# A nanobody against an ArsR family regulator

The target was an ArsR family transcriptional regulator from Chloroflexota.

Target sequence: MARKTILHRLFSSKARAQLVTALFSDPEREYYMRELARATGQVVGSVQRELDNLEEMNLVVSQRRANAKFYRANRNHYLYQEMKSIVAKTTGADNGVPPVKTP

Starting nanobody, numbered sequentially along the chain: QVQLQESGGGLVQAGGSLRLSCAASRSLGGRYLTNWYRQPPGMQRELVATIFGDGATVYADSVKGRFTISRDRARNTVYLQMNSLKPEDTGVYYCNAFVFSEDSGLVSNYWGQGTQVTVSS

In silico complex, binder last:
Amino acid sequence: MARKTILHRLFSSKARAQLVTALFSDPEREYYMRELARATGQVVGSVQRELDNLEEMNLVVSQRRANAKFYRANRNHYLYQEMKSIVAKTTGADNGVPPVKTP
Amino acid sequence: QVQLQESGGGLVQAGGSLRLSCAASRSLGGRYLTNWYRQPPGMQRELVATIFGDGATVYADSVKGRFTISRDRARNTVYLQMNSLKPEDTGVYYCNAFVFSEDSGLVSNYWGQGTQVTVSS
């Protein structure tokens, strides 16, 4: 089992692993739920359930703007740096430019 | 394994236009998103635009109406058309792609090398 698939196995959910990875890879980036469903190819109901779960754990925060709800990684979470590190180590990066700066 | 190659940066006068290209070494499939980021001198990297595998697009407020992200699937290339350029658009522009595996659940995160854009006043 390659090191880069550990997160999928730990969570027992491809959807959760992919959502966590997308959100924590660029913590300032916001997504609508349907954008995450579109990007991951997961069904909308599954994505909504996983986002609700992540929000309940305070790993993700949401903000309503107009009549739409945006989600992003919670940069104030006490495990924030650990989650960023886990995601960085489990993502299949191969020709990346090192992050130029950390926020 | 995917390699991203950026091109099209350069020096341009305010009000001018440039088109950046990001060529992928192979197709990214249907479950992906491609981003353009930029890093202004002495500042943190910021998201500029995104195109999803199905063609939907999203833009930062600072570039809406001036920049257009698009793609040519036959050439595995994503473009950023930058019009009405301003000095504050100056920075290194990076192409970035997230590819979501259907089978394994792996997410792959690829970056290009960056291309300099300088907008003179």

All the structures and binding effects described here came from computational prediction, not from laboratory measurement.

## CDR2 and the loops on either side

Let's begin with step 1, L33P/F52Y/L106Y. In the binder, L33 grazed target R29, Y31 and A39, F52 lay against target E35, R38 and A39, and L106 rested on target K4. In the prediction, this variant behaved as a compromised binder, so the starting design remained the incumbent, our best so far. No reliable pose emerged. Proline may have distorted CDR1, but we could not single it out.

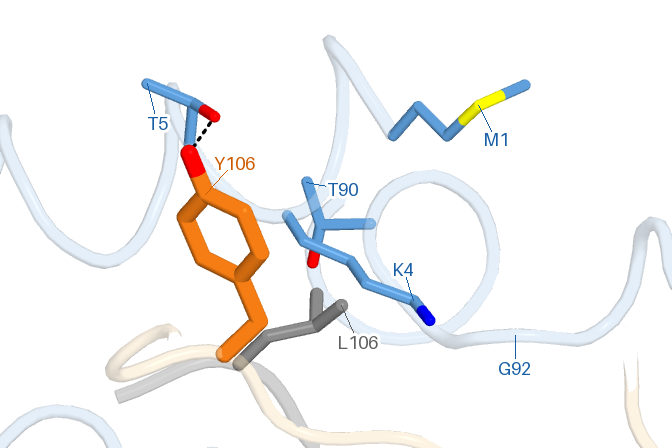
L106Y near target K4, T5 and T90, with the old side chain gray, the new one orange and target residues blue. In every panel, a dashed line is a polar contact in that particular model; only those that persist from model to model count as bonds in the text.

Step 2 was Y32S/F52Y/G105P. Binder Y32 brushed target A39, F52 covered target E35, R38 and A39, and G105 sat loosely by target H8, K14 and Q18. There was reason to expect stronger binding, and this variant became the incumbent. S32 and Y52 kept the old contacts, while P105 settled against target K14. Binder S104 switched its backbone hydrogen bond from target H8 to Q18, and V2 and D103 lost theirs. Proline plausibly steadied CDR3, though the credit belonged to the whole set.

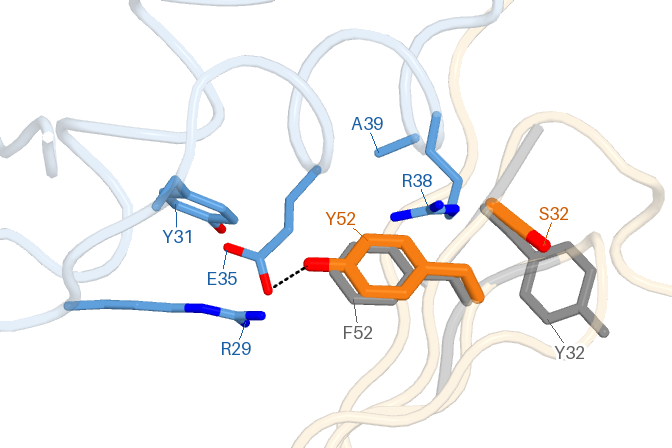
F52Y and Y32S with target R29, Y31, E35, R38 and A39.

Step 3 tried Y52F/D54E/F98N. Binder Y52 lay over target E35, R38 and A39, D54 formed a salt bridge with target R38, and F98 leaned on target S25. Predicted affinity decreased relative to the incumbent. F52 and E54 preserved their contacts, but N98 found no stable partner, and binder Y37 stopped packing against target D26. A small polar residue at 98 probably left this patch underfilled.

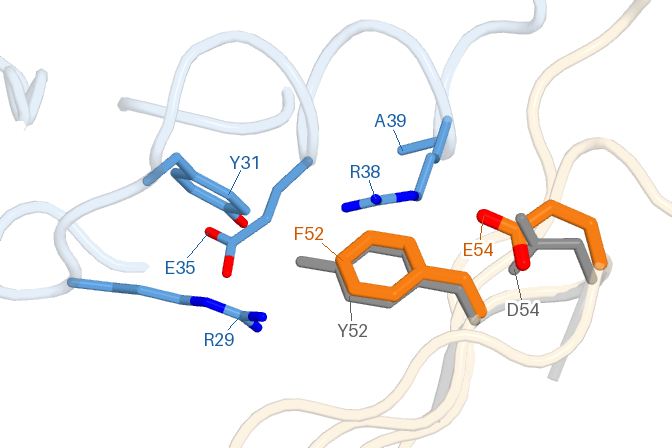
Y52F and D54E with target R29, E35, R38 and A39.

In step 4, R31N/S32G/L106I, the main contact at stake was binder R31, which hydrogen-bonded to the backbone of target T40 and lay against G41. Binder S32 and L106 only skimmed target A39 and Q18, respectively. The variant was modelled as a severely compromised binder, with no trustworthy placement. Asparagine may have been too short to reach the backbone that arginine had held.

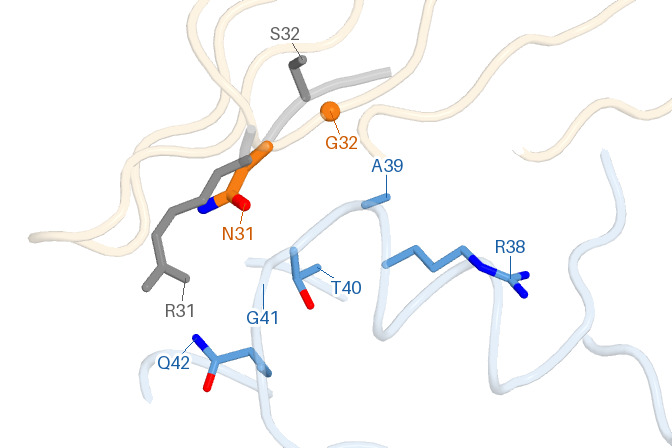
R31N and S32G beside target residues R38 to Q42.

Step 5 was Y52W/N109S/Y110L. Binder Y52 covered target E35, R38 and A39, N109 rested on target T91, and Y110 brushed target N95. We had reason to expect much weaker binding. The complex could not be modelled with confidence, so we can only suspect that tryptophan was too bulky for a site that accepted a single ring.

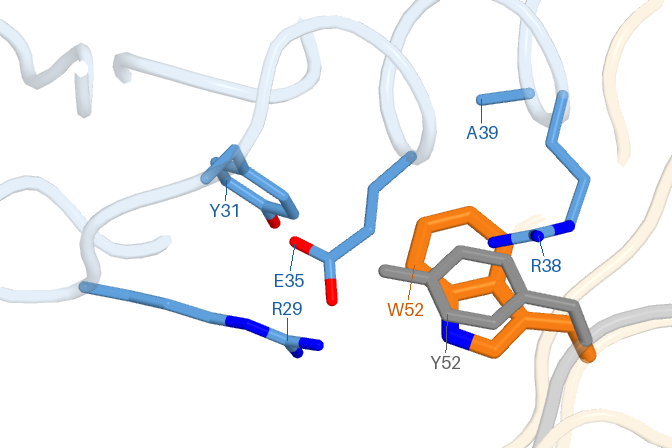
Y52W with target R29, Y31, E35, R38 and A39.

## The CDR3 tip and the patch around target R29

Step 6 introduced S104R/P105K/S108R. Binder S104 made a backbone hydrogen bond to target Q18, P105 sat against target K14, and S108 had no lasting contact. Computed affinity fell below the incumbent's. R104 lost touch with the target, while K105 and R108 merely grazed target T90 and T91. Removing proline and adding positive charge near the target's lysine may both have dislodged the tip.

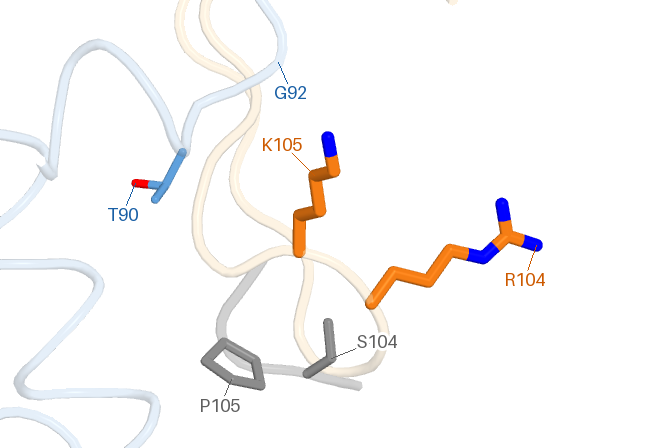
P105K and S104R near target T90 and G92, with the old binder laid onto the new pose.

Step 7 was S32I/Y52F/V58T. Binder S32 and V58 lightly touched target A39 and E35, respectively, and Y52 lay on target E35, R38 and A39. The variant behaved in the model about like the incumbent, which stayed. All three positions kept their contacts, although binder Y94 left target P99. Apparently the ring at 52 mattered more than its hydroxyl.

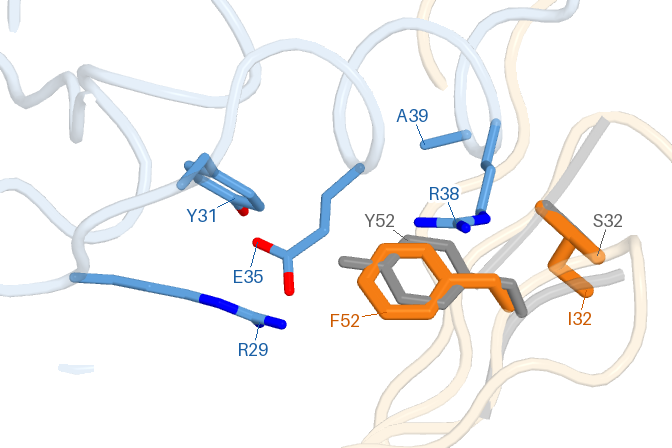
Y52F and S32I with target R29, E35, R38 and A39.

Step 8 brought N35L/Y52E/E102M. Binder N35 hydrogen-bonded to target R29, Y52 covered target E35, R38 and A39, and the backbone of E102 bonded to target K14. Binding was expected to be much weaker, and no convincing pose was found. Leucine cannot accept a side-chain hydrogen bond from arginine, and glutamate would trade a ring for negative charge near target E35. Either could have been responsible.

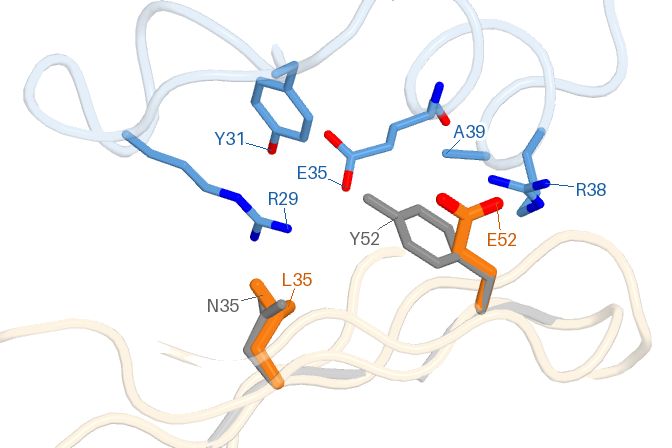
Y52E and N35L near target R29, E35 and R38, with the variant laid onto the earlier design's pose.

Step 9 was F98L/L106R/S108A. Binder F98 leaned on target S25, L106 skimmed target Q18, and S108 had no consistent partner. Predicted affinity increased greatly, and this variant became the incumbent. L98 now reached target A22 as well as S25, while R106 and A108 made only glancing contacts. Binder N109 gained a backbone-to-backbone hydrogen bond with target T91 and packing against A93, though binder Y94 left target P99. Branched leucine probably fitted the helix surface better than a flat ring, but no variant isolated it.

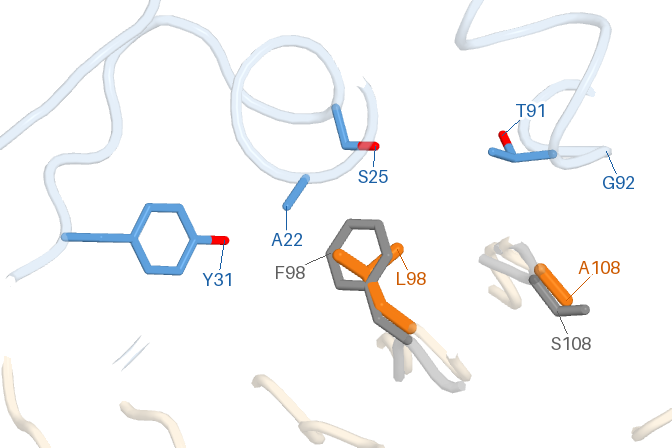
F98L and S108A with target A22, S25, T91 and G92.

Step 10 combined L33P/N35I/A108Q. Binder L33 grazed target R29, Y31 and A39, N35 hydrogen-bonded to target R29, and A108 brushed target T91. The prediction showed a badly compromised binder without a dependable pose. We had met both suspects before: proline at 33, which removes a backbone hydrogen-bond donor, and a nonpolar residue at 35 facing the target's arginine.

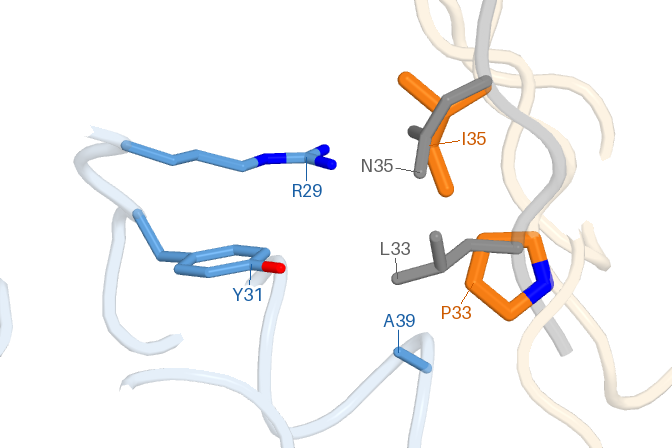
L33P and N35I near target R29, Y31 and A39, with the variant laid onto the earlier design's pose.

## CDR3 along target Q18 and T91

Step 11 was S101N/V107K/N109V. Binder S101 bonded through its backbone to target Q18, V107 nestled against target Q18, T21 and T91, and N109 held target T91 and A93. There was reason to expect weaker binding. The pose shifted: N101 lost its bond and K107 lay against target T91 and G92, though V109 kept the old contacts. Despite some new packing elsewhere, binder R31, L98 and F100 lost contacts with target T40, S25 and A22, respectively. Long, charged lysine probably suited valine's niche poorly.

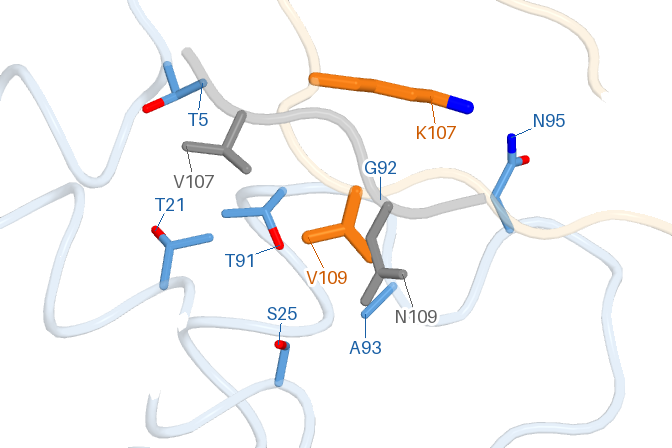
N109V and V107K with target T21, T91, G92 and A93.

Step 12 tried Y52F/L98F/P105G. In this incumbent, binder Y52 hydrogen-bonded to target R29 besides its usual packing, L98 touched target A22 and S25, and P105 met target K14. Modelled affinity decreased sharply. F52 lost the hydrogen bond, F98 lost target A22, and G105 only hovered near the target, although binder R106 and Y110 picked up target H8 and N95. Since phenylalanine at 52 had been tolerated before, the likelier causes were poorer fit at 98 and a looser tip.

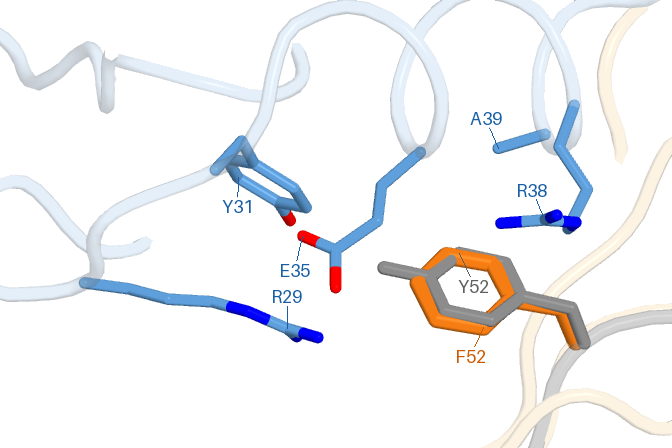
Y52F with target R29, Y31, E35, R38 and A39.

Step 13 was Y52F/S101L/S104N. Binder Y52 bonded to target R29, and both serines made backbone hydrogen bonds to target Q18. The variant was predicted to be a severely compromised binder. The bonds to Q18 survived, but the one to R29 went. Binder S32 also lost its backbone bond with target A39, L98 left target S25, and N109 left target A93. Larger side chains at the tip may have unseated the binder, though the local contacts did not explain so large a loss.

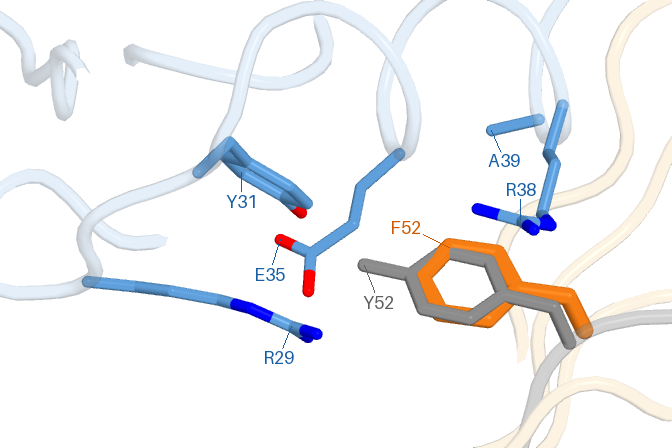
Y52F beside target R29, E35, R38 and A39.

Step 14 made the replacements T50E/V107Y/N109T. Binder T50 touched and hydrogen-bonded to target R29, V107 sat among target Q18, T21 and T91, and N109 held target T91 and A93. We could expect far weaker binding, and the model gave no credible arrangement. Glutamate beside arginine sounds attractive, but it might not have fitted, and tyrosine might have overfilled valine's niche.

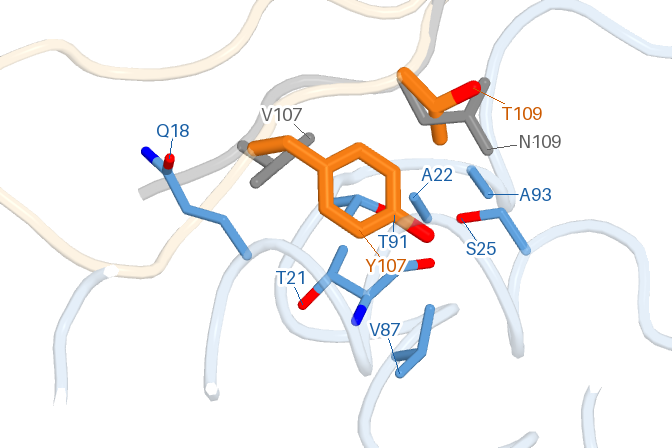
V107Y and N109T near target Q18, T21, T91 and A93, with the variant laid onto the earlier design's pose.

## Around target A39 and K14

Step 15 was G30K/L98Y/F100Y. Binder G30 brushed target R38, L98 lay on target A22 and S25, and F100 sat among target Q18, A22, A39 and T40. Computed affinity dropped steeply. K30 and Y100 kept the old contacts, but Y98 lost target A22. Binder S32 and N109 also gave up their bond to target A39 and packing on A93, respectively. Again a ring at 98 seemed to fit less well, and a hydroxyl at 100 may have been costly to bury.

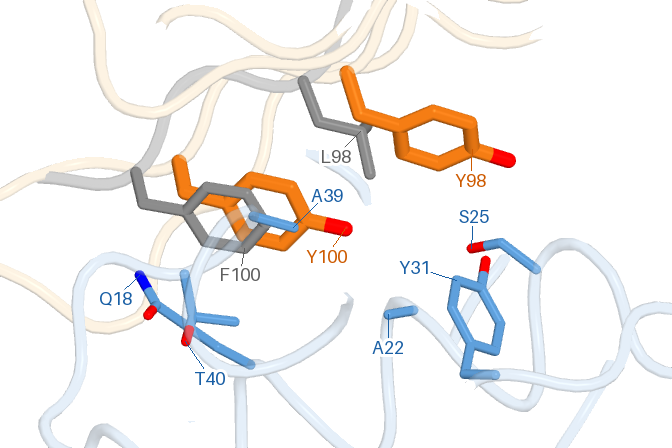
F100Y and L98Y with target Q18, A22, S25, A39 and T40.

Step 16 was R31K/S32G/S104G. Binder R31 hydrogen-bonded to the backbone of target T40 and G41, while S32 and S104 used their own backbones to hold target A39 and Q18. The variant behaved in the model as a much poorer binder. Both glycines kept their bonds, but K31 lost arginine's and sat near the like charge of target K14. Binder S101 also released target Q18. Charge alone apparently could not replace arginine's forked hydrogen-bonding group, and the glycines may have added floppiness.

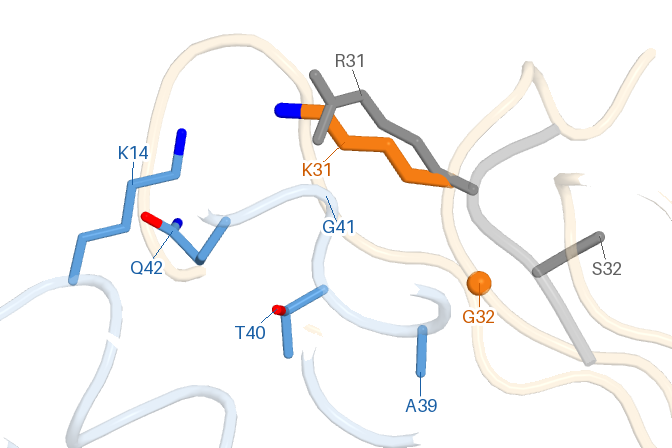
R31K and S32G with target K14, A39, T40 and G41.

Step 17 tried S101W/D103S/R106P. Binder S101 made a backbone bond to target Q18, while D103 and R106 grazed target K14 and Q18, respectively. There was reason to expect much weaker binding. P106 met target H8, but W101 and S103 had no stable contacts, and binder S104 and P105 let go of target Q18 and K14. A bulky tryptophan and back-to-back prolines probably reshaped the tip.

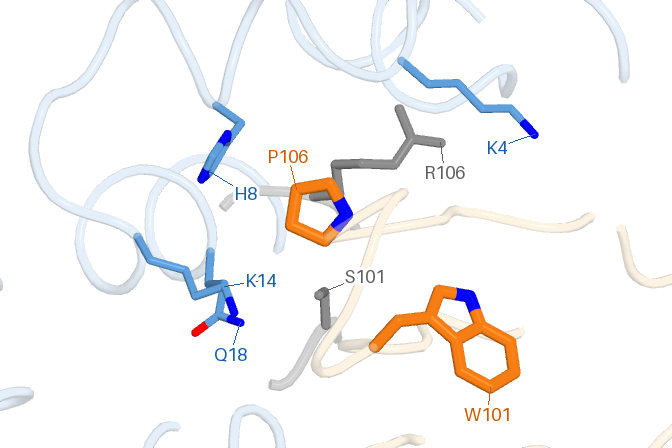
R106P and S101W with target K4, H8, K14 and Q18.

Step 18 was G30I/S32T/Y52F. Binder G30 brushed target R38, S32 shared a backbone bond with target A39, and Y52 bonded to target R29 while covering E35, R38 and A39. Predicted affinity was roughly maintained, and the incumbent stayed. I30 had no lasting contact, T32 only skimmed target A39, and F52 kept its packing without the hydrogen bond. Neither lost bond therefore appeared essential.

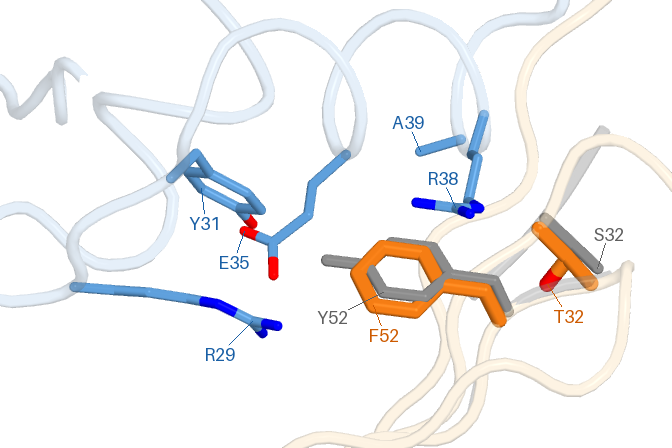
Y52F and S32T with target R29, E35, R38 and A39.

Step 19 was R31Q/F100V/D103T. Binder R31 held the backbone of target T40 and G41, F100 lay among target Q18, A22, A39 and T40, and D103 grazed target K14. The variant was modelled as a severely compromised binder with no reliable pose. Glutamine probably could not reproduce arginine's bonds, and valine likely left much of the ring's space empty.

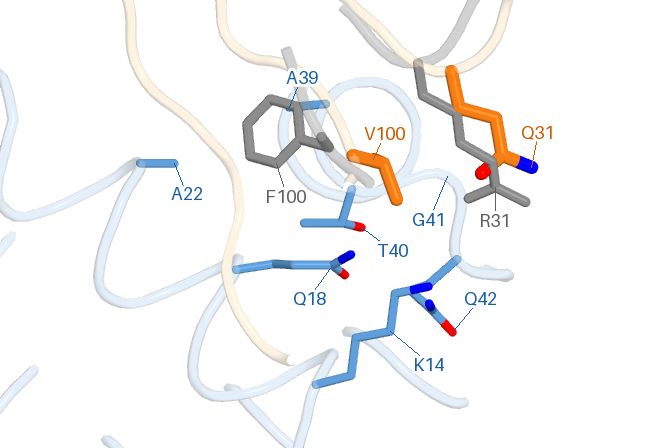
F100V and R31Q with target K14, Q18, A22, A39, T40 and G41.

## The interface as a whole

The best design came from step 9 and carried Y32S/F52Y/F98L/G105P/L106R/S108A. It was predicted to bind far better than the starting nanobody, with moderate confidence in the modelled interface.

Final sequence: QVQLQESGGGLVQAGGSLRLSCAASRSLGGRSLTNWYRQPPGMQRELVATIYGDGATVYADSVKGRFTISRDRARNTVYLQMNSLKPEDTGVYYCNALVFSEDSPRVANYWGQGTQVTVSS

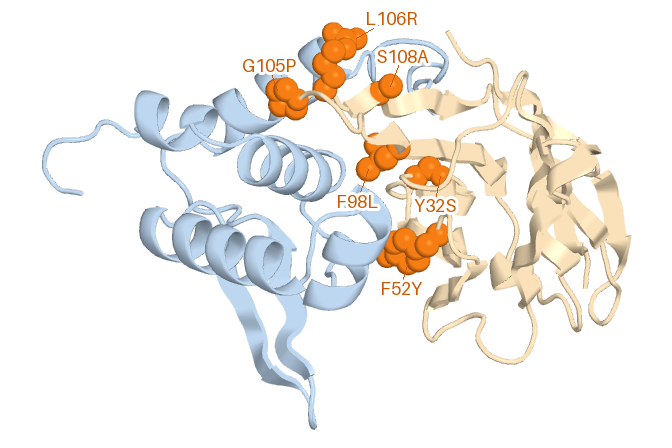
The final complex, with the target pale blue, the binder pale orange and side chains that differ from the start as orange spheres.

So what did this target want? Replacements always came in groups, so each preference is an inference. The predictions favored well-fitted nonpolar side chains on the binder: leucine at 98 against target A22 and S25, phenylalanine at 100 between target Q18 and A39, and valine at 107 by target T21 and T91. At binder position 52 they favored a single aromatic ring, with the hydroxyl optional.

Around that core, they favored keeping binder R31 for the backbone of target T40 and G41, N35 and T50 for target R29, and an acid at 54 for target R38. The binder's CDR3 did best with serines at 101 and 104, proline at 105, and the backbone of 109 paired with target T91. Binder positions 30, 32 and 58 allowed some variety.

The predictions argued against proline at binder position 33, glycine at 32, nonpolar residues at 35, substitutes for R31, rings or asparagine at 98, and bulky or positively charged replacements at 101, 104, 105 and 107.